# An antibody Fv against a bacterial four-helix bundle protein

A phenylalanine on a loop of the target reached in between the antibody's VH and VL domains, ringed by side chains from both. The target was a bacterial four-helix bundle protein, and we will follow edits to the Fv one variant at a time. All structures came from models, and the effects on binding were predicted from those modelled interfaces, not measured.

Target sequence: MFGFERLNLWKKSMSFVEEIYKISKSFPKEETFGVKMQIRRASISIVLNIAEGSGRKSKKEFSHFLTMAYGSLCEVISLLKICLTQKYISNKVYIKLYEKGEEIAKMLSGTKSKIFHSQLSTLNSKYKTSISQLSTLNSKLK

Starting Fv, numbered sequentially along each chain: VH: EVQLVESGGGLVQPGGSLRLSCAASGFNIRYSIIHWVRQAPGKGLEWVASIEPFFGDTYYADSVKGRFTISADTSKNTAYLQMNSLRAEDTAVYYCARLVPGTPDFYWGQGTLVTVSS VL: DIQMTQSPSSLSASVGDRVTITCRASQSVSSYLAWYQQKPGKAPKLLIYSASSLASGVPSRFSGSRSGTDFTLTISSLQPEDFATYYCQQLKSAPATFGQGTKVEIK

Structure prediction before any mutation:
């Protein structure tokens, strides 16, 4: 089992892809390579960016891939609005998927926030250590 | 450096069978769509079939439904076109292609010739 | 099925000429239309995607436009390497139909 498979973010994004598959299966034949293909491709990109980012060595790279995943999520939400306008999905389905998209957006934001606070905590630790070392030196010189 | 390389073409008698392969590199076919397009000698281009490996969906032209089967082996990064009950009108160069609408991501193989003749 | 009616089927032109090739879709394909150039014995080469977007490495003398279901490929000043067969393809619905092609020959 790869590490990204344990991430709640990845699991929720996979569930979202499965929902996109379900609703797009019934799209009209006229859209086979149009909106149907576009929304499926965009939804997969969310998952792939999360998985790729989670395998990167640096937290900066991980945060970058999470930003790309968010871009793909926005693309899916825009395509869902088009699908609603074209009546390929009901308003009830649109609202459900919109809410799932918002949940994923919050998880992407929360994951990026954890990366930032970890970096800030590391910098604060180094700063405190430097002050402590200076204080110790002053004390010994007395 | 996306590449698609077709193989498996050749001479076959009417009613025979042949399997074409499309070996992909530079991208993962699991998360992609692969098309087969054919061109009869001196004629235009004709879409034949498509596969979306991740979702498991396949699509066929009416002229080949029930006779051709498109498939993929994602572990080998290769798509296949199984052609059964071949007819003279199936004689063509067969291309595999990745064609992504709305993007510049259009890649074609060099083609493999299938000749159906007595 | 969406039919793509391409015209003309062939044309003769001189180097430097402005060449216009048209495709008409039997119903809306939105902007899901590609133009290809094909030389004998070679795979098709993408020129235009999304009806009007120039593919990478394609000279700026090529352009595409859309008016409803009518699509146009224009070569502003024909060059010796442009003598080839040109195809449009709709990529909205299955079957992903092509026009019948336009052969551009030297006059």

That phenylalanine, target Phe33, lay against VH Ile33, His35, Trp47, Ser50 and Pro101, and VL Ala94 and Ala96. Next to its loop, the target's helices presented Arg40 and a hydrophobic patch including Val17, Tyr21, Ile44 and Leu48.

## The salt bridges and the VL loops

We begin with VH E52L in CDR-H2 and VH P104G in CDR-H3. Against the starting design, the pair was predicted to make a poorer binder. VH Glu52 had formed a salt bridge with target Arg40, whereas leucine leaned on target Ile44. VH Phe55 also lost touch with Arg40, and new contacts with target Met14 and Tyr21 did not compensate. The lost charge was the likely cost, although glycine at VH 104, without touching the target steadily, could have loosened its loop.

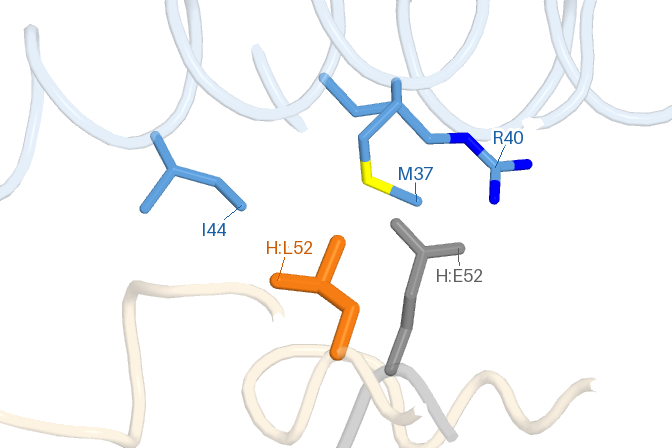
VH E52L is shown with the old side chain in gray, the new one in orange, and target Met37, Arg40 and Ile44 in blue. In every panel, a dashed line is a polar contact in that particular model; the text goes by what most predictions agree on, which may be fewer bonds.

Next came VH I33D in CDR-H1 with VL K92Y in CDR-L3. The predicted effect on affinity was severely detrimental. VH Ile33 had covered target Phe33 and Met37, while VL Lys92 had paired with target Glu31 and hydrogen-bonded, backbone to backbone, with the Phe33 loop. The variant could not be placed reliably on the target. Burying a charge and losing a salt bridge were both plausible causes.

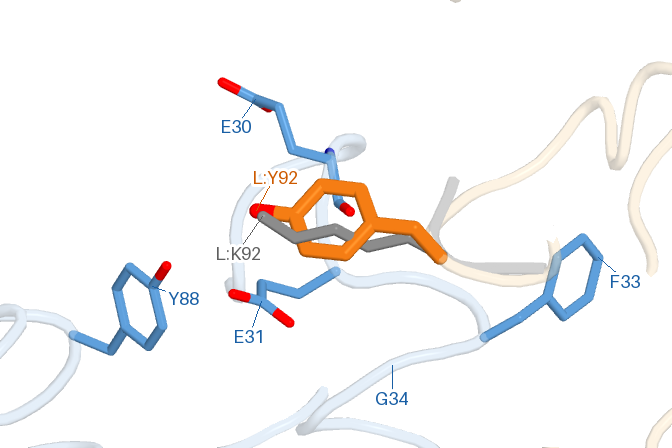
VL K92Y is laid onto the earlier design's pose, near target Glu30, Glu31, Phe33 and Gly34.

In the variant combining VL L91F and K92Y, the modelled bond with the target was far weaker than in the best design so far. VL Leu91 had only grazed target Phe33 and Gly34. Adjacent aromatic rings may have crowded CDR-L3, but no dependable complex emerged to show it.

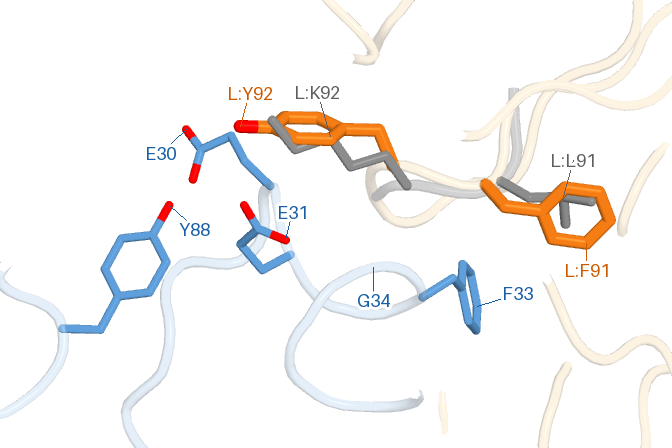
VL L91F and K92Y appear with target Glu30, Glu31, Phe33 and Gly34.

For VL Y32S in CDR-L1, the binding prediction was essentially no change. The tyrosine had rested on target Gly34 and Gln38 and hydrogen-bonded to the latter; serine made no lasting contact. Those interactions apparently added little net benefit. The edit was not kept.

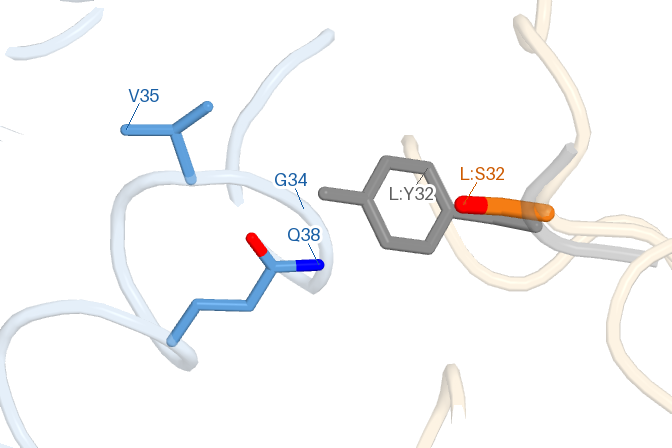
VL Y32S is drawn beside target Gly34, Val35 and Gln38.

Against the best design so far, VH E52Q with VL K92Y was predicted to leave a much poorer binder. These edits removed the charges that had paired with target Arg40 and Glu31, and the Fv found no convincing position. This variant could not tell us which loss mattered more.

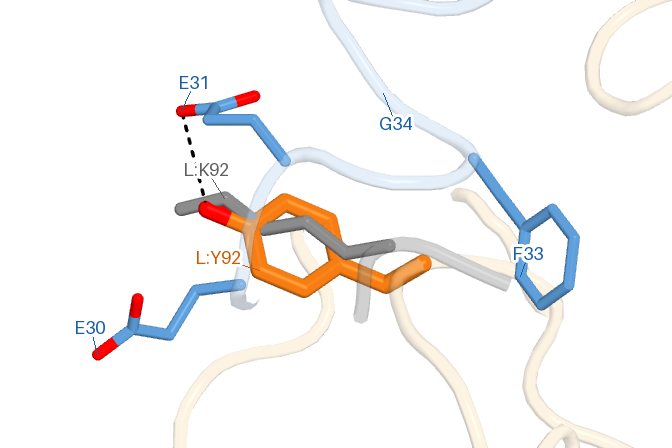
VL K92Y is shown with target Glu30, Glu31, Phe33 and Gly34.

## The VH loops on the helical face

Then came VH D57P in CDR-H2 with VL P95R in CDR-L3, and the expected effect on affinity was very harmful. VH Asp57 had been another salt-bridge partner of target Arg40, and VL Pro95 had brushed target Lys29. With no trustworthy structure, we were left with suspects: the missing acid, an arginine near a lysine, and loops reshaped by gaining or losing proline.

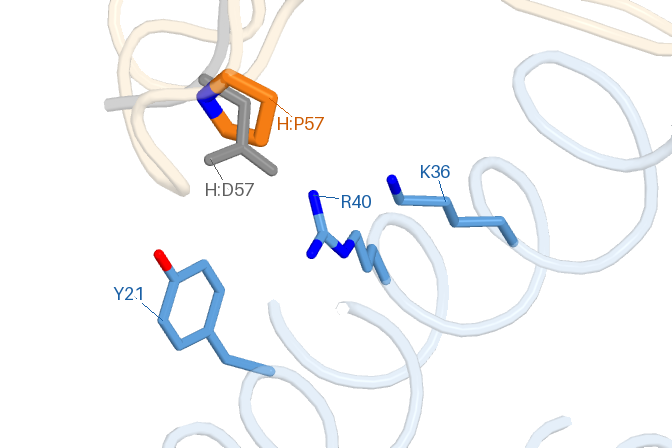
VH D57P is overlaid on the earlier design's pose, with target Tyr21, Lys36 and Arg40.

With VH F55L alone, predicted binding was far weaker than in the best design so far. This CDR-H2 phenylalanine had spanned target Val17, Tyr21, Arg40 and Ile44, and the leucine variant had no well-defined binding mode. Hydrophobicity alone seemed insufficient, perhaps because the patch needed a broad, flat ring.

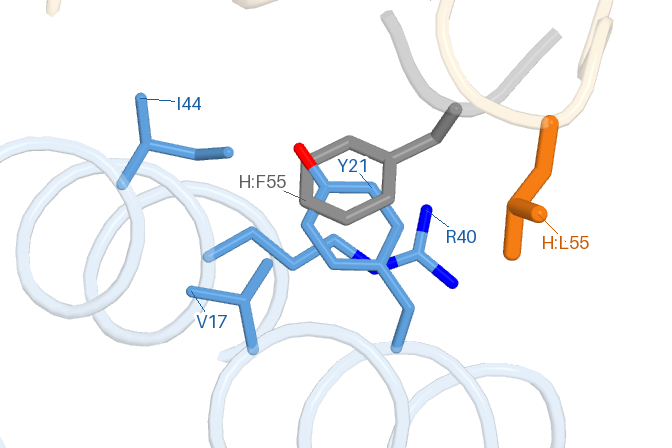
VH F55L appears among target Val17, Tyr21, Arg40 and Ile44.

The computed verdict on VH E52Q by itself was a large loss of binding, again without a reliable complex. Glutamine has roughly glutamate's shape but no charge, which pointed to the salt bridge with target Arg40. Leucine's packing on target Ile44 may have softened the same loss earlier. E52Q could also account for the result of its pairing with VL K92Y.

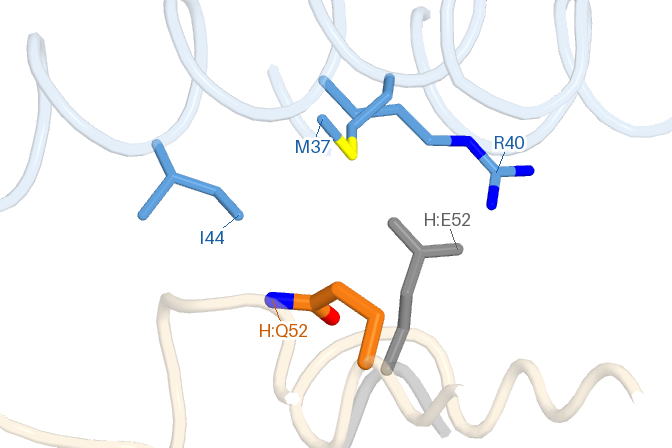
VH E52Q is drawn with target Met37, Arg40 and Ile44.

VH Y31L in CDR-H1 with VH V100T in CDR-H3 was predicted to give a poorer binder than the best design so far. Leucine kept tyrosine's contacts with target Ile44 and Leu48, but threonine scarcely reached target Arg41, where valine had packed. VH Phe54 also slipped off target Val17, while VH Asp57 gained a hydrogen bond to target Tyr21. Thinner packing, from either edit, may have been responsible.

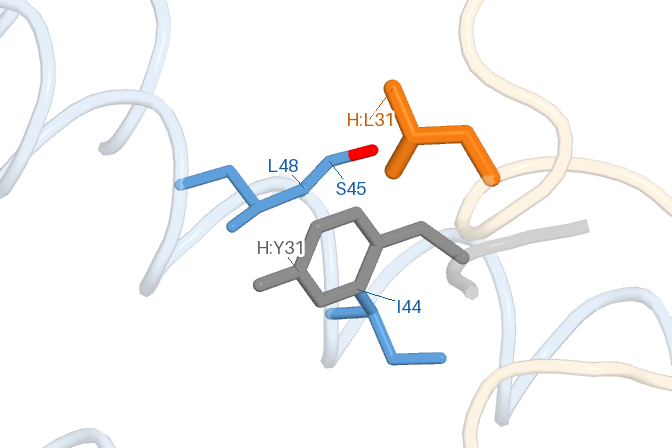
VH Y31L is shown beside target Ile44, Ser45 and Leu48.

For VH Y31F with VH F55W, the modelled effect on affinity was detrimental. Phenylalanine still met target Ile44 and Leu48, and tryptophan kept all the partners of VH Phe55, so the contacts did not explain the decline. The starting Fv remained the best design so far.

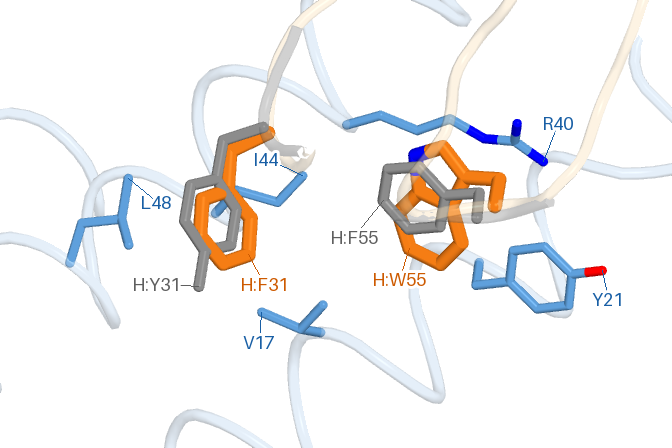
VH Y31F and F55W appear with target Val17, Tyr21, Arg40, Ile44 and Leu48.

In the VH F54W variant, the predicted bond with the target was stronger than in the best design so far. This CDR-H2 phenylalanine had touched target Val17 and Ile44; tryptophan kept both and reached target Met14, probably covering more hydrophobic surface. Hydrogen bonds also appeared from VH Asp57 to target Tyr21 and from VL Ser93 to the backbone of target Lys29. The edit was carried forward.

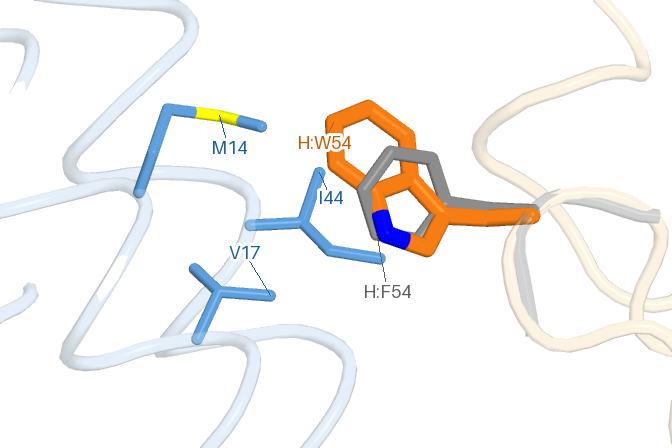
VH F54W is drawn with target Met14, Val17 and Ile44.

## Around the target's Phe33 loop

The binding prediction for VH I33L with VH L99Q, in CDR-H3, was a gain. VH Leu33 kept target Met37 but eased off target Phe33, and the faint contact at VH 99 moved from Met37 to Phe33. Elsewhere, the backbone of VH Pro101 hydrogen-bonded to target Arg41, VH Asp57 settled against target Tyr21, VH Trp54 traded target Val17 for Leu48, and VH Tyr31 left target Ile44. The benefit may have come from this general resettling. Neither edit could be credited alone, and both were kept.

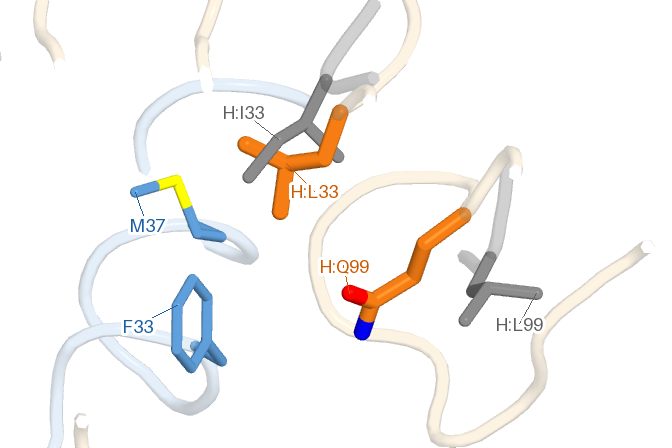
VH I33L and L99Q are shown with target Phe33 and Met37.

Against this new best design so far, VH Y59W in CDR-H2 was predicted to leave a far poorer binder. Both rings lay on target Thr32 and Met37, but tryptophan lacked tyrosine's hydrogen bond to target Lys36. VL Ala94 also lost a backbone hydrogen bond with target Lys29, although VL Lys92 gained contact with target Glu30. The bulkier ring may have disturbed the seating of the target loop. Tyrosine stayed.

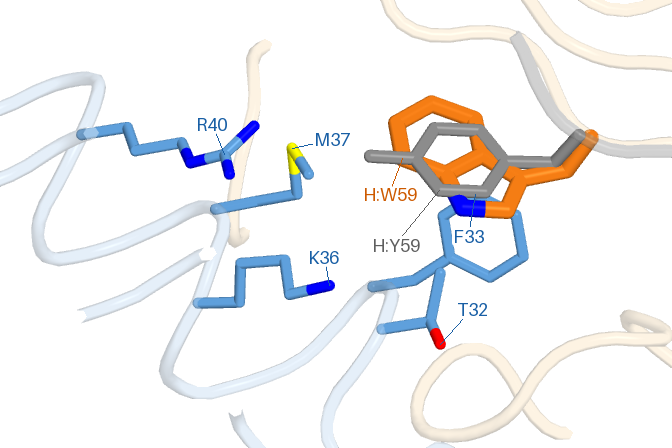
VH Y59W appears with target Thr32, Phe33, Lys36, Met37 and Arg40.

For VH I29L in CDR-H1 with VL A94E in CDR-L3, the expected effect on affinity was beneficial. Glutamate preserved alanine's packing on target Thr32 and Phe33 and its backbone bond with target Lys29, then added packing on Lys29 and a hydrogen bond to Thr32. VH Val100 regained target Arg41, and VL Tyr32 bonded to the backbone of target Val35. In exchange, VH Trp54 left target Leu48, VL Ser93 lost its bond to target Lys29, and VH Lys65 drew close to that like charge. Since VH 29 made no steady contact before or after, glutamate seemed the likelier contributor, though it was never tested alone. Both edits were kept.

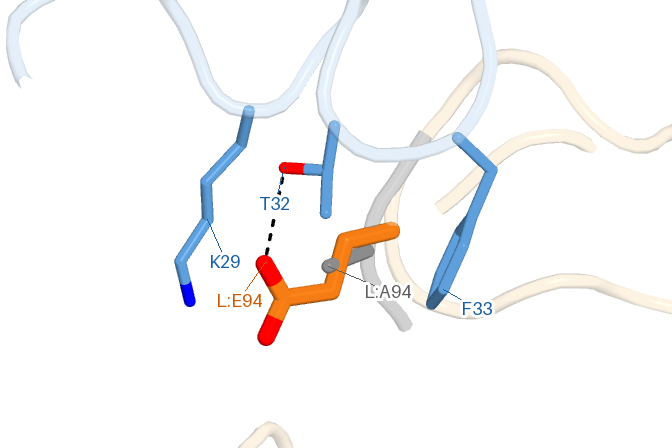
VL A94E is drawn beside target Lys29, Thr32 and Phe33.

## The interface as a whole

That variant was the best overall, carrying VH I29L, I33L, F54W and L99Q with VL A94E. Its complex was modelled with confidence, and it was predicted to bind far better than the starting Fv.

Final Fv: VH: EVQLVESGGGLVQPGGSLRLSCAASGFNLRYSLIHWVRQAPGKGLEWVASIEPWFGDTYYADSVKGRFTISADTSKNTAYLQMNSLRAEDTAVYYCARQVPGTPDFYWGQGTLVTVSS VL: DIQMTQSPSSLSASVGDRVTITCRASQSVSSYLAWYQQKPGKAPKLLIYSASSLASGVPSRFSGSRSGTDFTLTISSLQPEDFATYYCQQLKSEPATFGQGTKVEIK

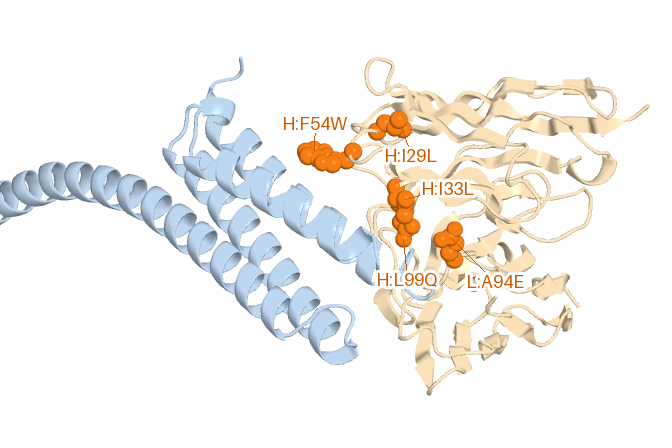
The final complex shows the target in pale blue, the Fv in pale orange, and side chains that differ from the start as orange spheres.

So what did this target want? On its helices, the predictions favored acids at VH 52 and 57 facing target Arg40, with the clearest evidence at 52, and tryptophan at VH 54 beside phenylalanine at VH 55 over the hydrophobic patch. Around target Phe33, they favored an uncharged pocket, with leucine at VH 33 accompanied by glutamine at VH 99. Along the rest of that loop, the favored design had tyrosine at VH 59, lysine at VL 92 opposite target Glu31, and glutamate at VL 94. VL 32 tolerated a much smaller side chain.

The predictions argued against neutralizing VH Glu52, shrinking VH Phe55 to leucine, or enlarging VH Tyr59 to tryptophan. Aspartate at VH 33, proline at VH 57 and tyrosine at VL 92 also looked risky, though each was seen only alongside another edit.